# A nanobody against the periplasmic component of an ABC-type ferric citrate transporter

An arginine on a β-strand marks one edge of this site, beside a loop and a helical patch bearing leucine, alanine and valine. The target is the periplasmic component of an Enterobacteriaceae ABC-type Fe3+-citrate transport system, or possibly one domain of it. All structures and all effects of sequence changes are computed, not measured.

Target sequence: MKKIISALGLLIATAGSAFATTYPLTIENCGYKETFTKAPERVVALGQNTVEILLLLGLQDKVVASAFWPTKVLPQLAEQNKKVKTLTVEIPTLESILAQNPDFVPAQLPLLLGPESKVAKREDLATVGVNSYMSPGMCATKKGVWRYVRQPPEALGYDLPL

Starting nanobody: QVQLQESGGGLVQAGGSLRLSCAASGTISSRDVMGWYRQAPGKEREFVAAINHAGYPIYADSVKGRFTISRDNAKNTVYLQMNSLKPEDTAVYYCAVGKGPLEKEDEVDYWGQGTQVTVSS

Predicted complex (target, then binder):
Amino acid sequence: MKKIISALGLLIATAGSAFATTYPLTIENCGYKETFTKAPERVVALGQNTVEILLLLGLQDKVVASAFWPTKVLPQLAEQNKKVKTLTVEIPTLESILAQNPDFVPAQLPLLLGPESKVAKREDLATVGVNSYMSPGMCATKKGVWRYVRQPPEALGYDLPL
Amino acid sequence: QVQLQESGGGLVQAGGSLRLSCAASGTISSRDVMGWYRQAPGKEREFVAAINHAGYPIYADSVKGRFTISRDNAKNTVYLQMNSLKPEDTAVYYCAVGKGPLEKEDEVDYWGQGTQVTVSS
């Protein structure tokens, strides 16, 4: 039992240091520096691939809403996905995302998050205290080269404070 | 701890307006969502509206277009402007605070004592 005792909680915290994320956590993602002060608790996931990876990781209880579903959810994830509100299957508005009171917005595609996004710029999310994450294979470059790659679970949040 | 005090309830004729206020005492953080629920006699308590610290609201379908929620972060106070009132809006209105959009009661961390709104025909 991880709640062994408060005094020995320092020892559990030492053991937890072997397994648990230490906050604050600063990462650099697509040239943008993000500092997480605690584990995300209210995730709004943008893009079907983003959502399905979080479901595969068993993180549905952290995902309070999702948006942008070009196809049906994978059948093996249908039960987990019932716990996640779908804001829209189409491109969401920033207002609808922020009304969910998220602390974290991961996204797969540049059209959903980033400097050219019609939905959310990372700086705008930061002004209201919302962390963001772009799939690393989808980072825009100044060369104007865009790549669309399938995101492995590790790229979206394997080591993020989820 | 957070304590919530509602005011502004009362009796009004159908088609009229009321403005509810709820002042929070104690510490309200930038993660706190403030909102309103209501409970009519013999019915379950239902969500009305909520607004997060950044000012983004959510409304129940039954009040959308008629009610407007706002908040004053300096005063830790949330307001509900109720226009075009109908007899079906008669209920005890409860102030609510929590970390989510408050659309479900299990997202509410603190409740007010409630204020009566009565809309007569």

Numbering runs sequentially along each chain, not by an antibody scheme. Residues belong to the binder unless labelled as the target's.

## CDR3 and CDR2 along the target's helix

Round 1 makes the swap p.Pro101Thr in CDR3, where the proline only grazes target Arg42, Ala99 and Gln100. With it in place, the binder appears to outbind the starting design, and this variant becomes the best design so far. Thr101 packs against target Gln100, while Arg31 in CDR1 loses its hydrogen bonds to target Asn101 and moves away from the like charge of target Arg42. Removing the proline ring may let the loop settle more comfortably.

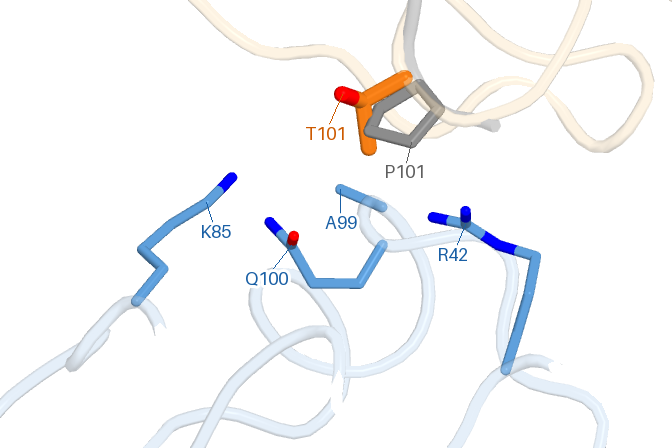
The swap p.Pro101Thr, with the old side chain in gray, the new one in orange, and target Arg42, Lys85, Ala99 and Gln100 in blue. Each close-up shows one of several predicted models, with close polar atoms joined by dashes; only those that persist from model to model count as bonds in the text.

Round 2 tests p.Ser30Arg/p.Tyr56Ile. Ser30 in CDR1 has no lasting contact, and Tyr56 in CDR2 lies against target Glu95, Leu98 and Ala99. Should the binder carry both, its predicted affinity holds about steady, and neither is kept. Ile56 covers the same residues, and Arg30 packs on target Val128 and hydrogen-bonds to the backbone of target Thr127. The loss of the salt bridge from Glu103 to target Lys85 may offset any gain.

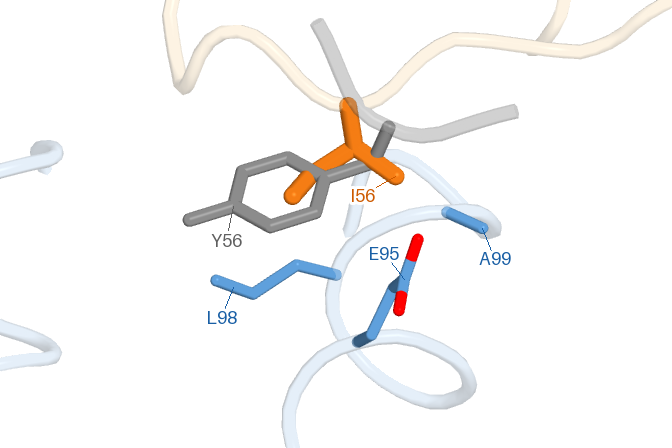
The swap p.Tyr56Ile beside target Glu95, Leu98 and Ala99.

Round 3 tests p.Ile58Ser/p.Thr101Pro, replacing a CDR2 isoleucine that rests on target Ala99 and the threonine against target Gln100. Predicted binding worsens sharply, and no reliable bound arrangement emerges. Undoing the earlier gain while removing a hydrophobic contact probably costs too much.

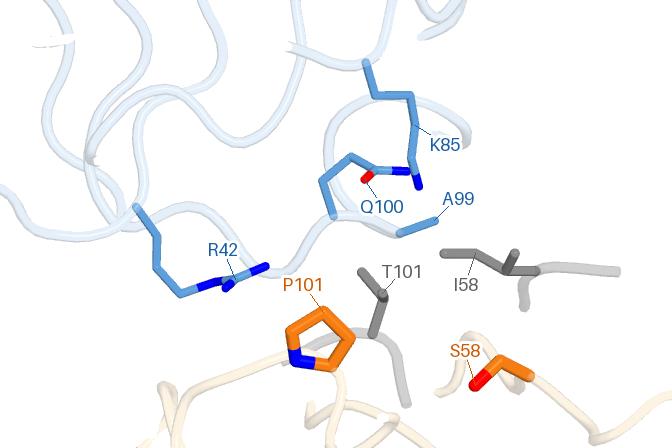
The swaps p.Ile58Ser/p.Thr101Pro with target Arg42, Lys85, Ala99 and Gln100.

Round 4 alters the same two contacts with p.Ile58Ser/p.Thr101Val. The pair is expected to weaken the complex. Val101 still packs on target Gln100, but Ser58 makes no stable contact and the Glu103 salt bridge disappears. Since this fares less badly than round 3, valine seems to suit position 101 better than proline does.

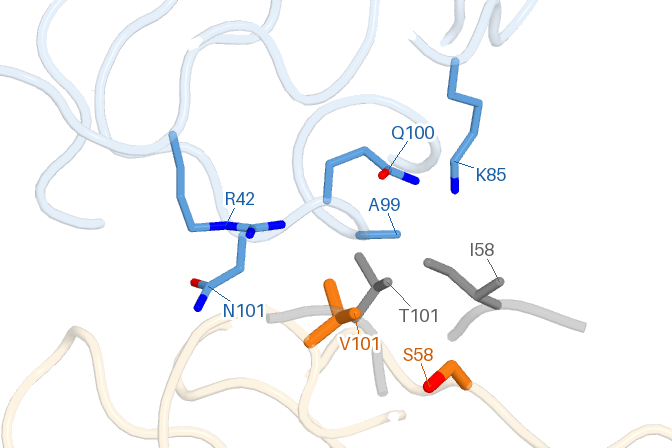
The swaps p.Ile58Ser/p.Thr101Val with target Arg42, Lys85, Ala99, Gln100 and Asn101.

Round 5 introduces p.Asn52Tyr/p.Glu103Asp. Asn52 in CDR2 hydrogen-bonds to the backbone of target Leu98, and Glu103 in CDR3 pairs with target Lys85. With these in place, the binder appears to fall far short of the best design so far, and its placement becomes uncertain. A bulky ring may not fit where the small amide meets the helix, although the two swaps are not separated.

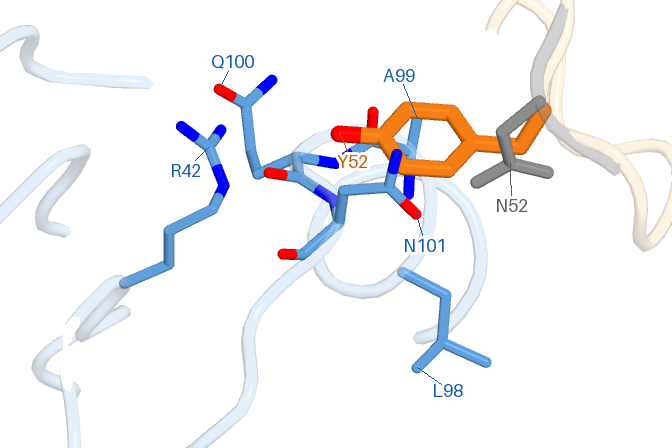
The swap p.Asn52Tyr, laid onto the earlier design's pose, with target Arg42, Leu98, Ala99, Gln100 and Asn101.

Round 6 takes p.Tyr56Ile alone, at the contact with target Glu95, Leu98 and Ala99. Predicted affinity stays about level, and the tyrosine is retained. Isoleucine again packs on all three, so this surface seems to need nonpolar cover more than an aromatic ring. His53 gains a hydrogen bond to the backbone of target Val128, and the Glu103 salt bridge is lost. The similar result in round 2 suggests that Arg30 adds little.

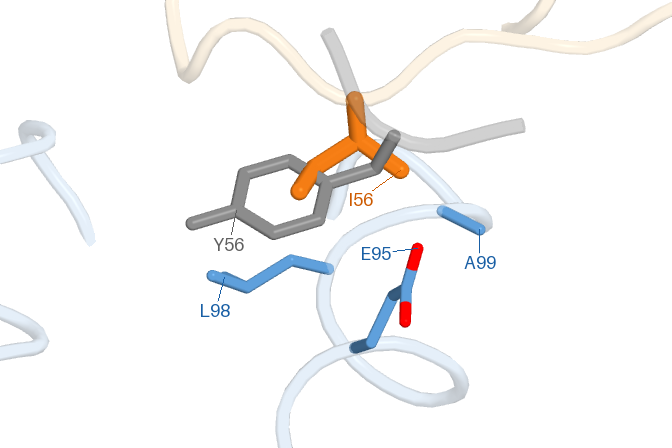
The swap p.Tyr56Ile against target Glu95, Leu98 and Ala99.

Round 7 tests p.Asn52Ser/p.Pro57Leu, changing the hydrogen-bond partner of target Leu98 and a CDR2 proline that brushes target Ala99. Modelled binding worsens greatly, leaving no dependable pose. Serine may be too short to reach the backbone, or the loop may need the proline's stiffness.

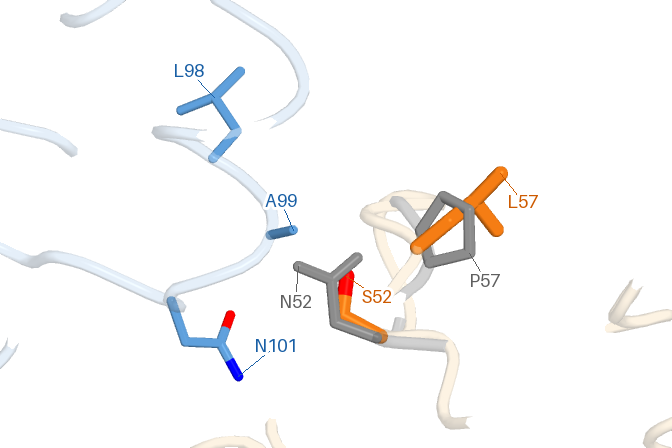
The swaps p.Asn52Ser/p.Pro57Leu, laid onto the earlier design's pose, with target Leu98, Ala99 and Asn101.

## CDR3 and CDR1 at the target's loop

Round 8 tests p.Gly100His/p.Glu103Asp in CDR3. Gly100 bonds through its backbone to target Asn101, and Glu103 pairs with target Lys85. These swaps are expected to weaken the complex. Yet both interactions survive, and His100 also packs on and hydrogen-bonds to target Arg42. The contacts do not explain the decline, which could reflect strain when a side chain replaces glycine.

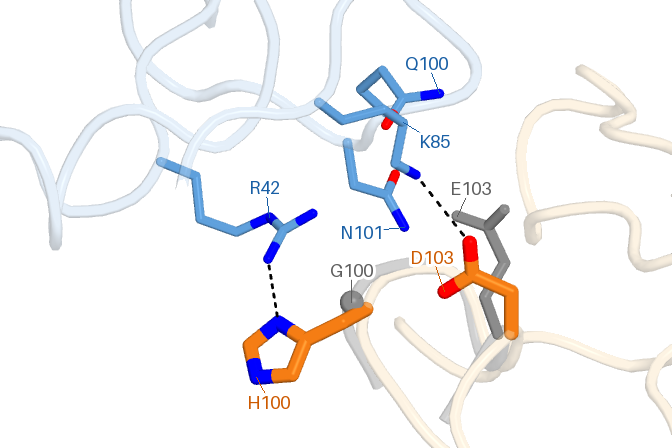
The swaps p.Gly100His/p.Glu103Asp with target Arg42, Lys85, Gln100 and Asn101.

Round 9 applies p.Arg31Trp to a CDR1 residue that here only skims target Asn101. With tryptophan in place, the binder appears to underperform the best design so far. Trp31 makes the same marginal contact, so the cause is unclear. A rigid ring may suit this polar edge less than a flexible hydrogen-bond donor does.

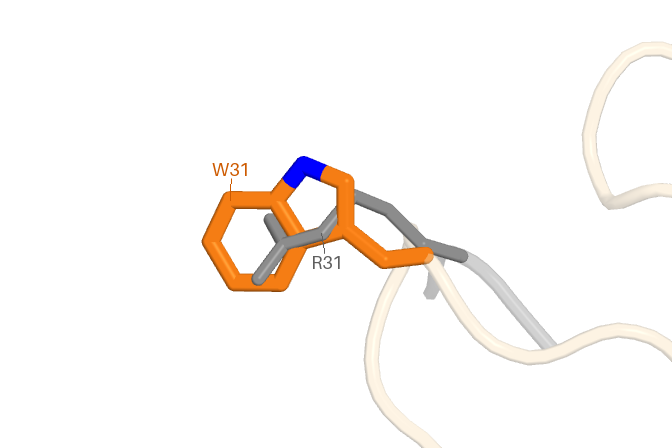
The swap p.Arg31Trp, with no target residue close enough to be drawn.

Round 10 combines p.Val33Ser/p.Thr101Val. Val33 in CDR1 lightly touches target Asn101, and Thr101 lies against target Gln100. Should the binder carry both, its predicted affinity falls steeply. The new residues keep those contacts, Arg31 reaches target Asp103 and Gly129, and the Glu103 salt bridge goes. These shifts hardly account for so large a drop; Val33 may support the binder's loops, or the threonine hydroxyl may matter.

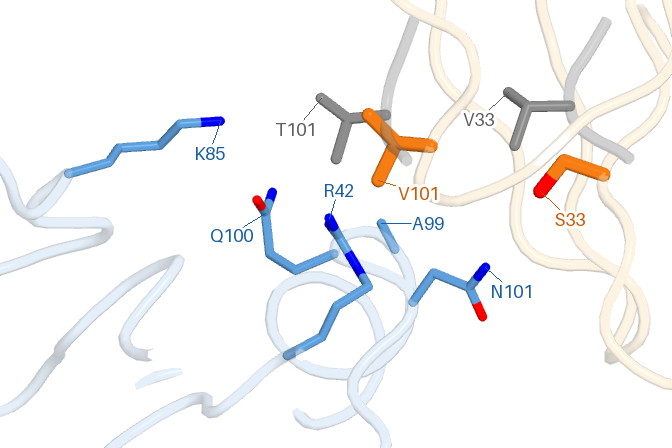
The swaps p.Val33Ser/p.Thr101Val with target Arg42, Lys85, Ala99, Gln100 and Asn101.

## CDR2 at the nonpolar patch

Round 11 tests p.His53Tyr/p.Tyr56Ile. His53 has no consistent contact, while Tyr56 covers target Glu95, Leu98 and Ala99. Predicted binding improves, and this variant becomes the best design so far. Tyr53 packs on target Val128, and Ile56 keeps the helix covered. Arg31 now bonds to the backbone of target Asn101 and packs on target Asp103, though it nears target Arg42 again. Ile58 leaves target Ala99, and the Glu103 salt bridge is lost. Because p.Tyr56Ile alone is neutral, the gain probably comes from the Tyr53 ring covering the valine, perhaps helped by the smaller residue at 56.

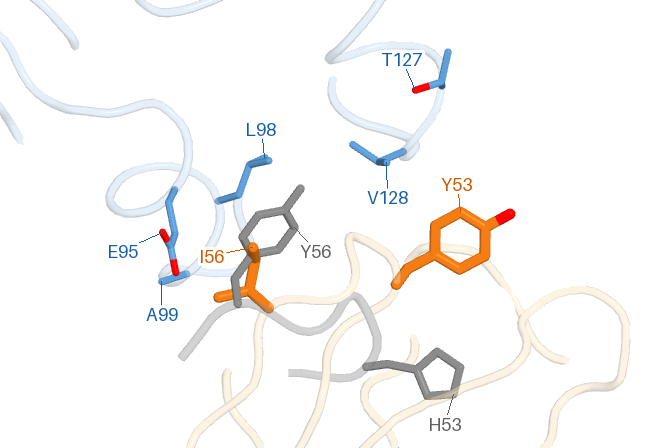
The swaps p.His53Tyr/p.Tyr56Ile with target Glu95, Leu98, Ala99, Thr127 and Val128.

## The CDR loops around the polar edge

Round 12 makes p.Asp106Ser at a CDR3 position with no persistent target contact. The swap is expected to leave the complex essentially unchanged and is not carried forward. Serine also stays clear of the target, which likely explains the indifference.

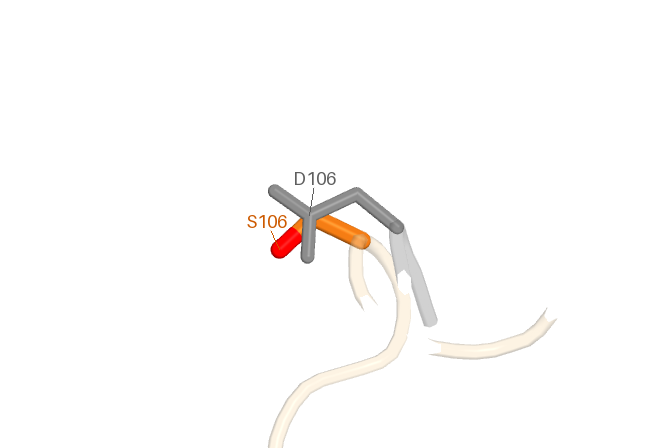
The swap p.Asp106Ser, with no target residue near enough to be drawn.

Round 13 applies p.Gly100Glu to the glycine whose backbone bonds to target Asn101. With glutamate in place, the binder appears to perform far below the best design so far. This happens although Glu100 keeps that bond, packs on target Arg42 and forms a salt bridge with it. As in round 8, the added contacts fail to explain the result, suggesting that the loop needs glycine's small size or backbone freedom.

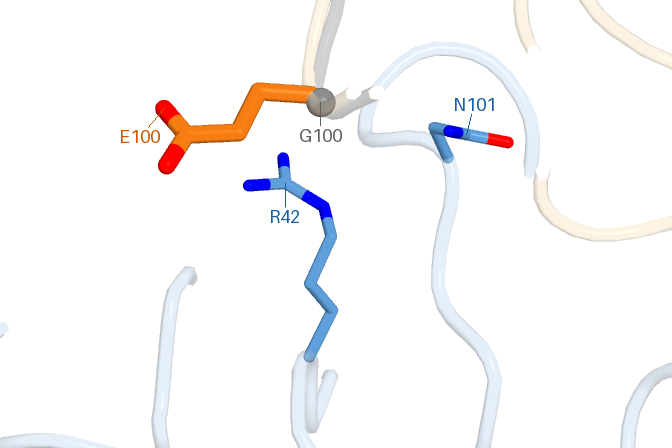
The swap p.Gly100Glu with target Arg42 and Asn101.

Round 14 tests p.Arg31Asn. The arginine sits near target Arg42, bonds to the backbone of target Asn101 and Pro102, and packs on target Asp103. Should the binder carry asparagine, its predicted affinity drops sharply. Asn31 offers only a bond from its own backbone to target Asn101, and Ile56 slips off target Glu95. Arginine's reach and hydrogen bonding seem to outweigh any repulsion from the nearby positive charge.

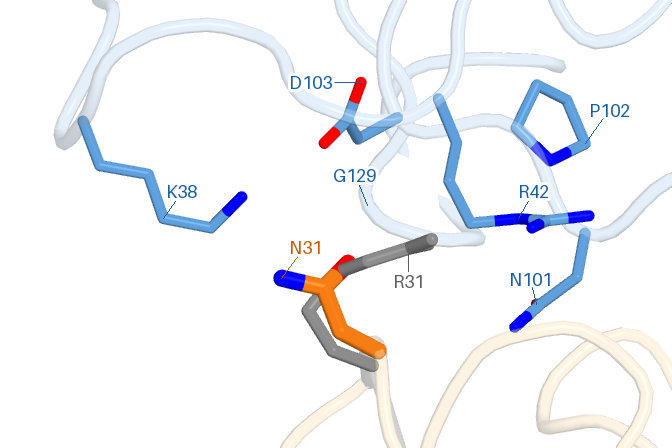
The swap p.Arg31Asn with target Lys38, Arg42, Asn101, Pro102, Asp103 and Gly129.

Round 15 introduces p.Ser30Pro/p.Asn52Arg. Ser30 grazes target Val128 and Gly129, and Asn52 bonds to the backbone of target Leu98. Computed binding worsens markedly, with no convincing placement on the target. Arginine may be unable to reproduce the close-range bond of Asn52, or proline may distort CDR1.

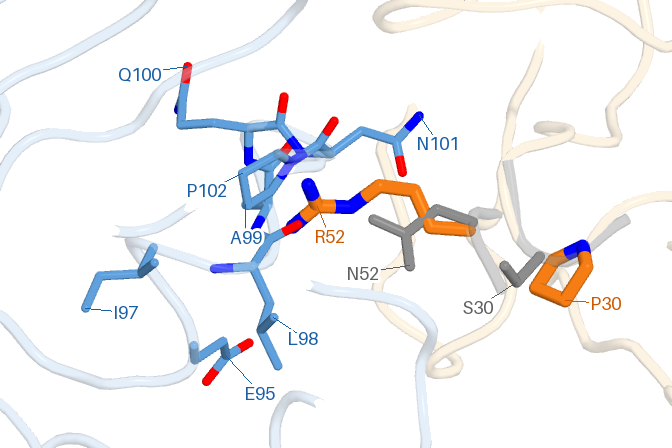
The swaps p.Ser30Pro/p.Asn52Arg, laid onto the earlier design's pose, with target Glu95, Leu98, Ala99 and Asn101 among the residues drawn.

Round 16 tests p.Val33Ile/p.Gly100Tyr. Both old residues meet target Asn101, the valine faintly and the glycine through a backbone hydrogen bond. The pair is expected to weaken the complex severely, and no trustworthy pose results. Crowding at position 100 would fit the other swaps there, though Ile33 may contribute.

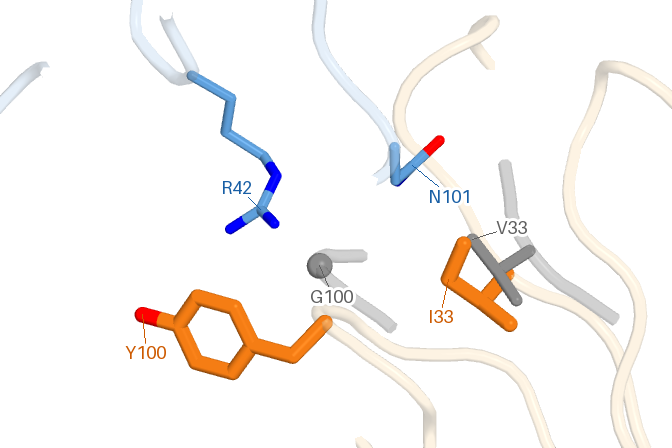
The swaps p.Val33Ile/p.Gly100Tyr with target Arg42 and Asn101.

## The interface as a whole

The best design overall comes from round 11 and carries p.His53Tyr/p.Tyr56Ile/p.Pro101Thr. It is predicted to bind far better than the starting design, with moderate confidence in the modelled interface.

Final nanobody: QVQLQESGGGLVQAGGSLRLSCAASGTISSRDVMGWYRQAPGKEREFVAAINYAGIPIYADSVKGRFTISRDNAKNTVYLQMNSLKPEDTAVYYCAVGKGTLEKEDEVDYWGQGTQVTVSS

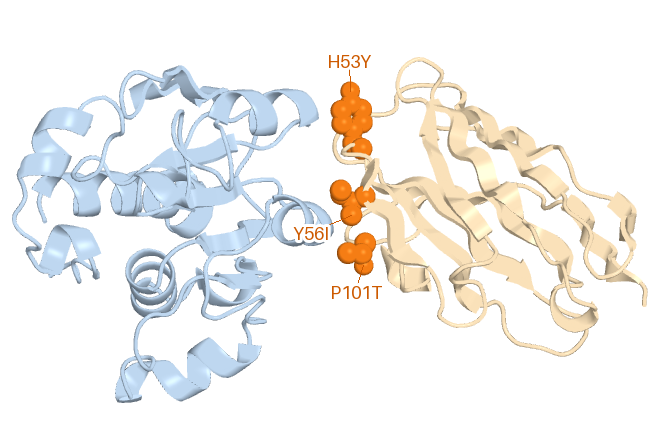
The final complex, with the target in pale blue, the binder in pale orange and the side chains that differ from the start as orange spheres.

The predictions favor nonpolar cover from CDR2: a tyrosine ring at 53 on target Val128, Ala54 on target Leu98 and Val128, and isoleucine or tyrosine at 56 across target Glu95, Leu98 and Ala99. They also favor hydrogen bonds from the long Arg31 to the backbone of target Asn101 and Pro102, from the compact Asn52 to that of target Leu98, and from the Gly100 backbone to target Asn101. Threonine is preferred to proline at 101, although it is not among the final design's main contacts.

The predictions discourage adding a side chain at 100, even one that pairs with target Arg42, and replacing Arg31 with tryptophan or asparagine. Swaps at Val33, Asn52, Pro57 and Ile58 also look risky, though each is tested only alongside another change. The salt bridge to target Lys85 appears dispensable, and position 106 tolerates losing its charge.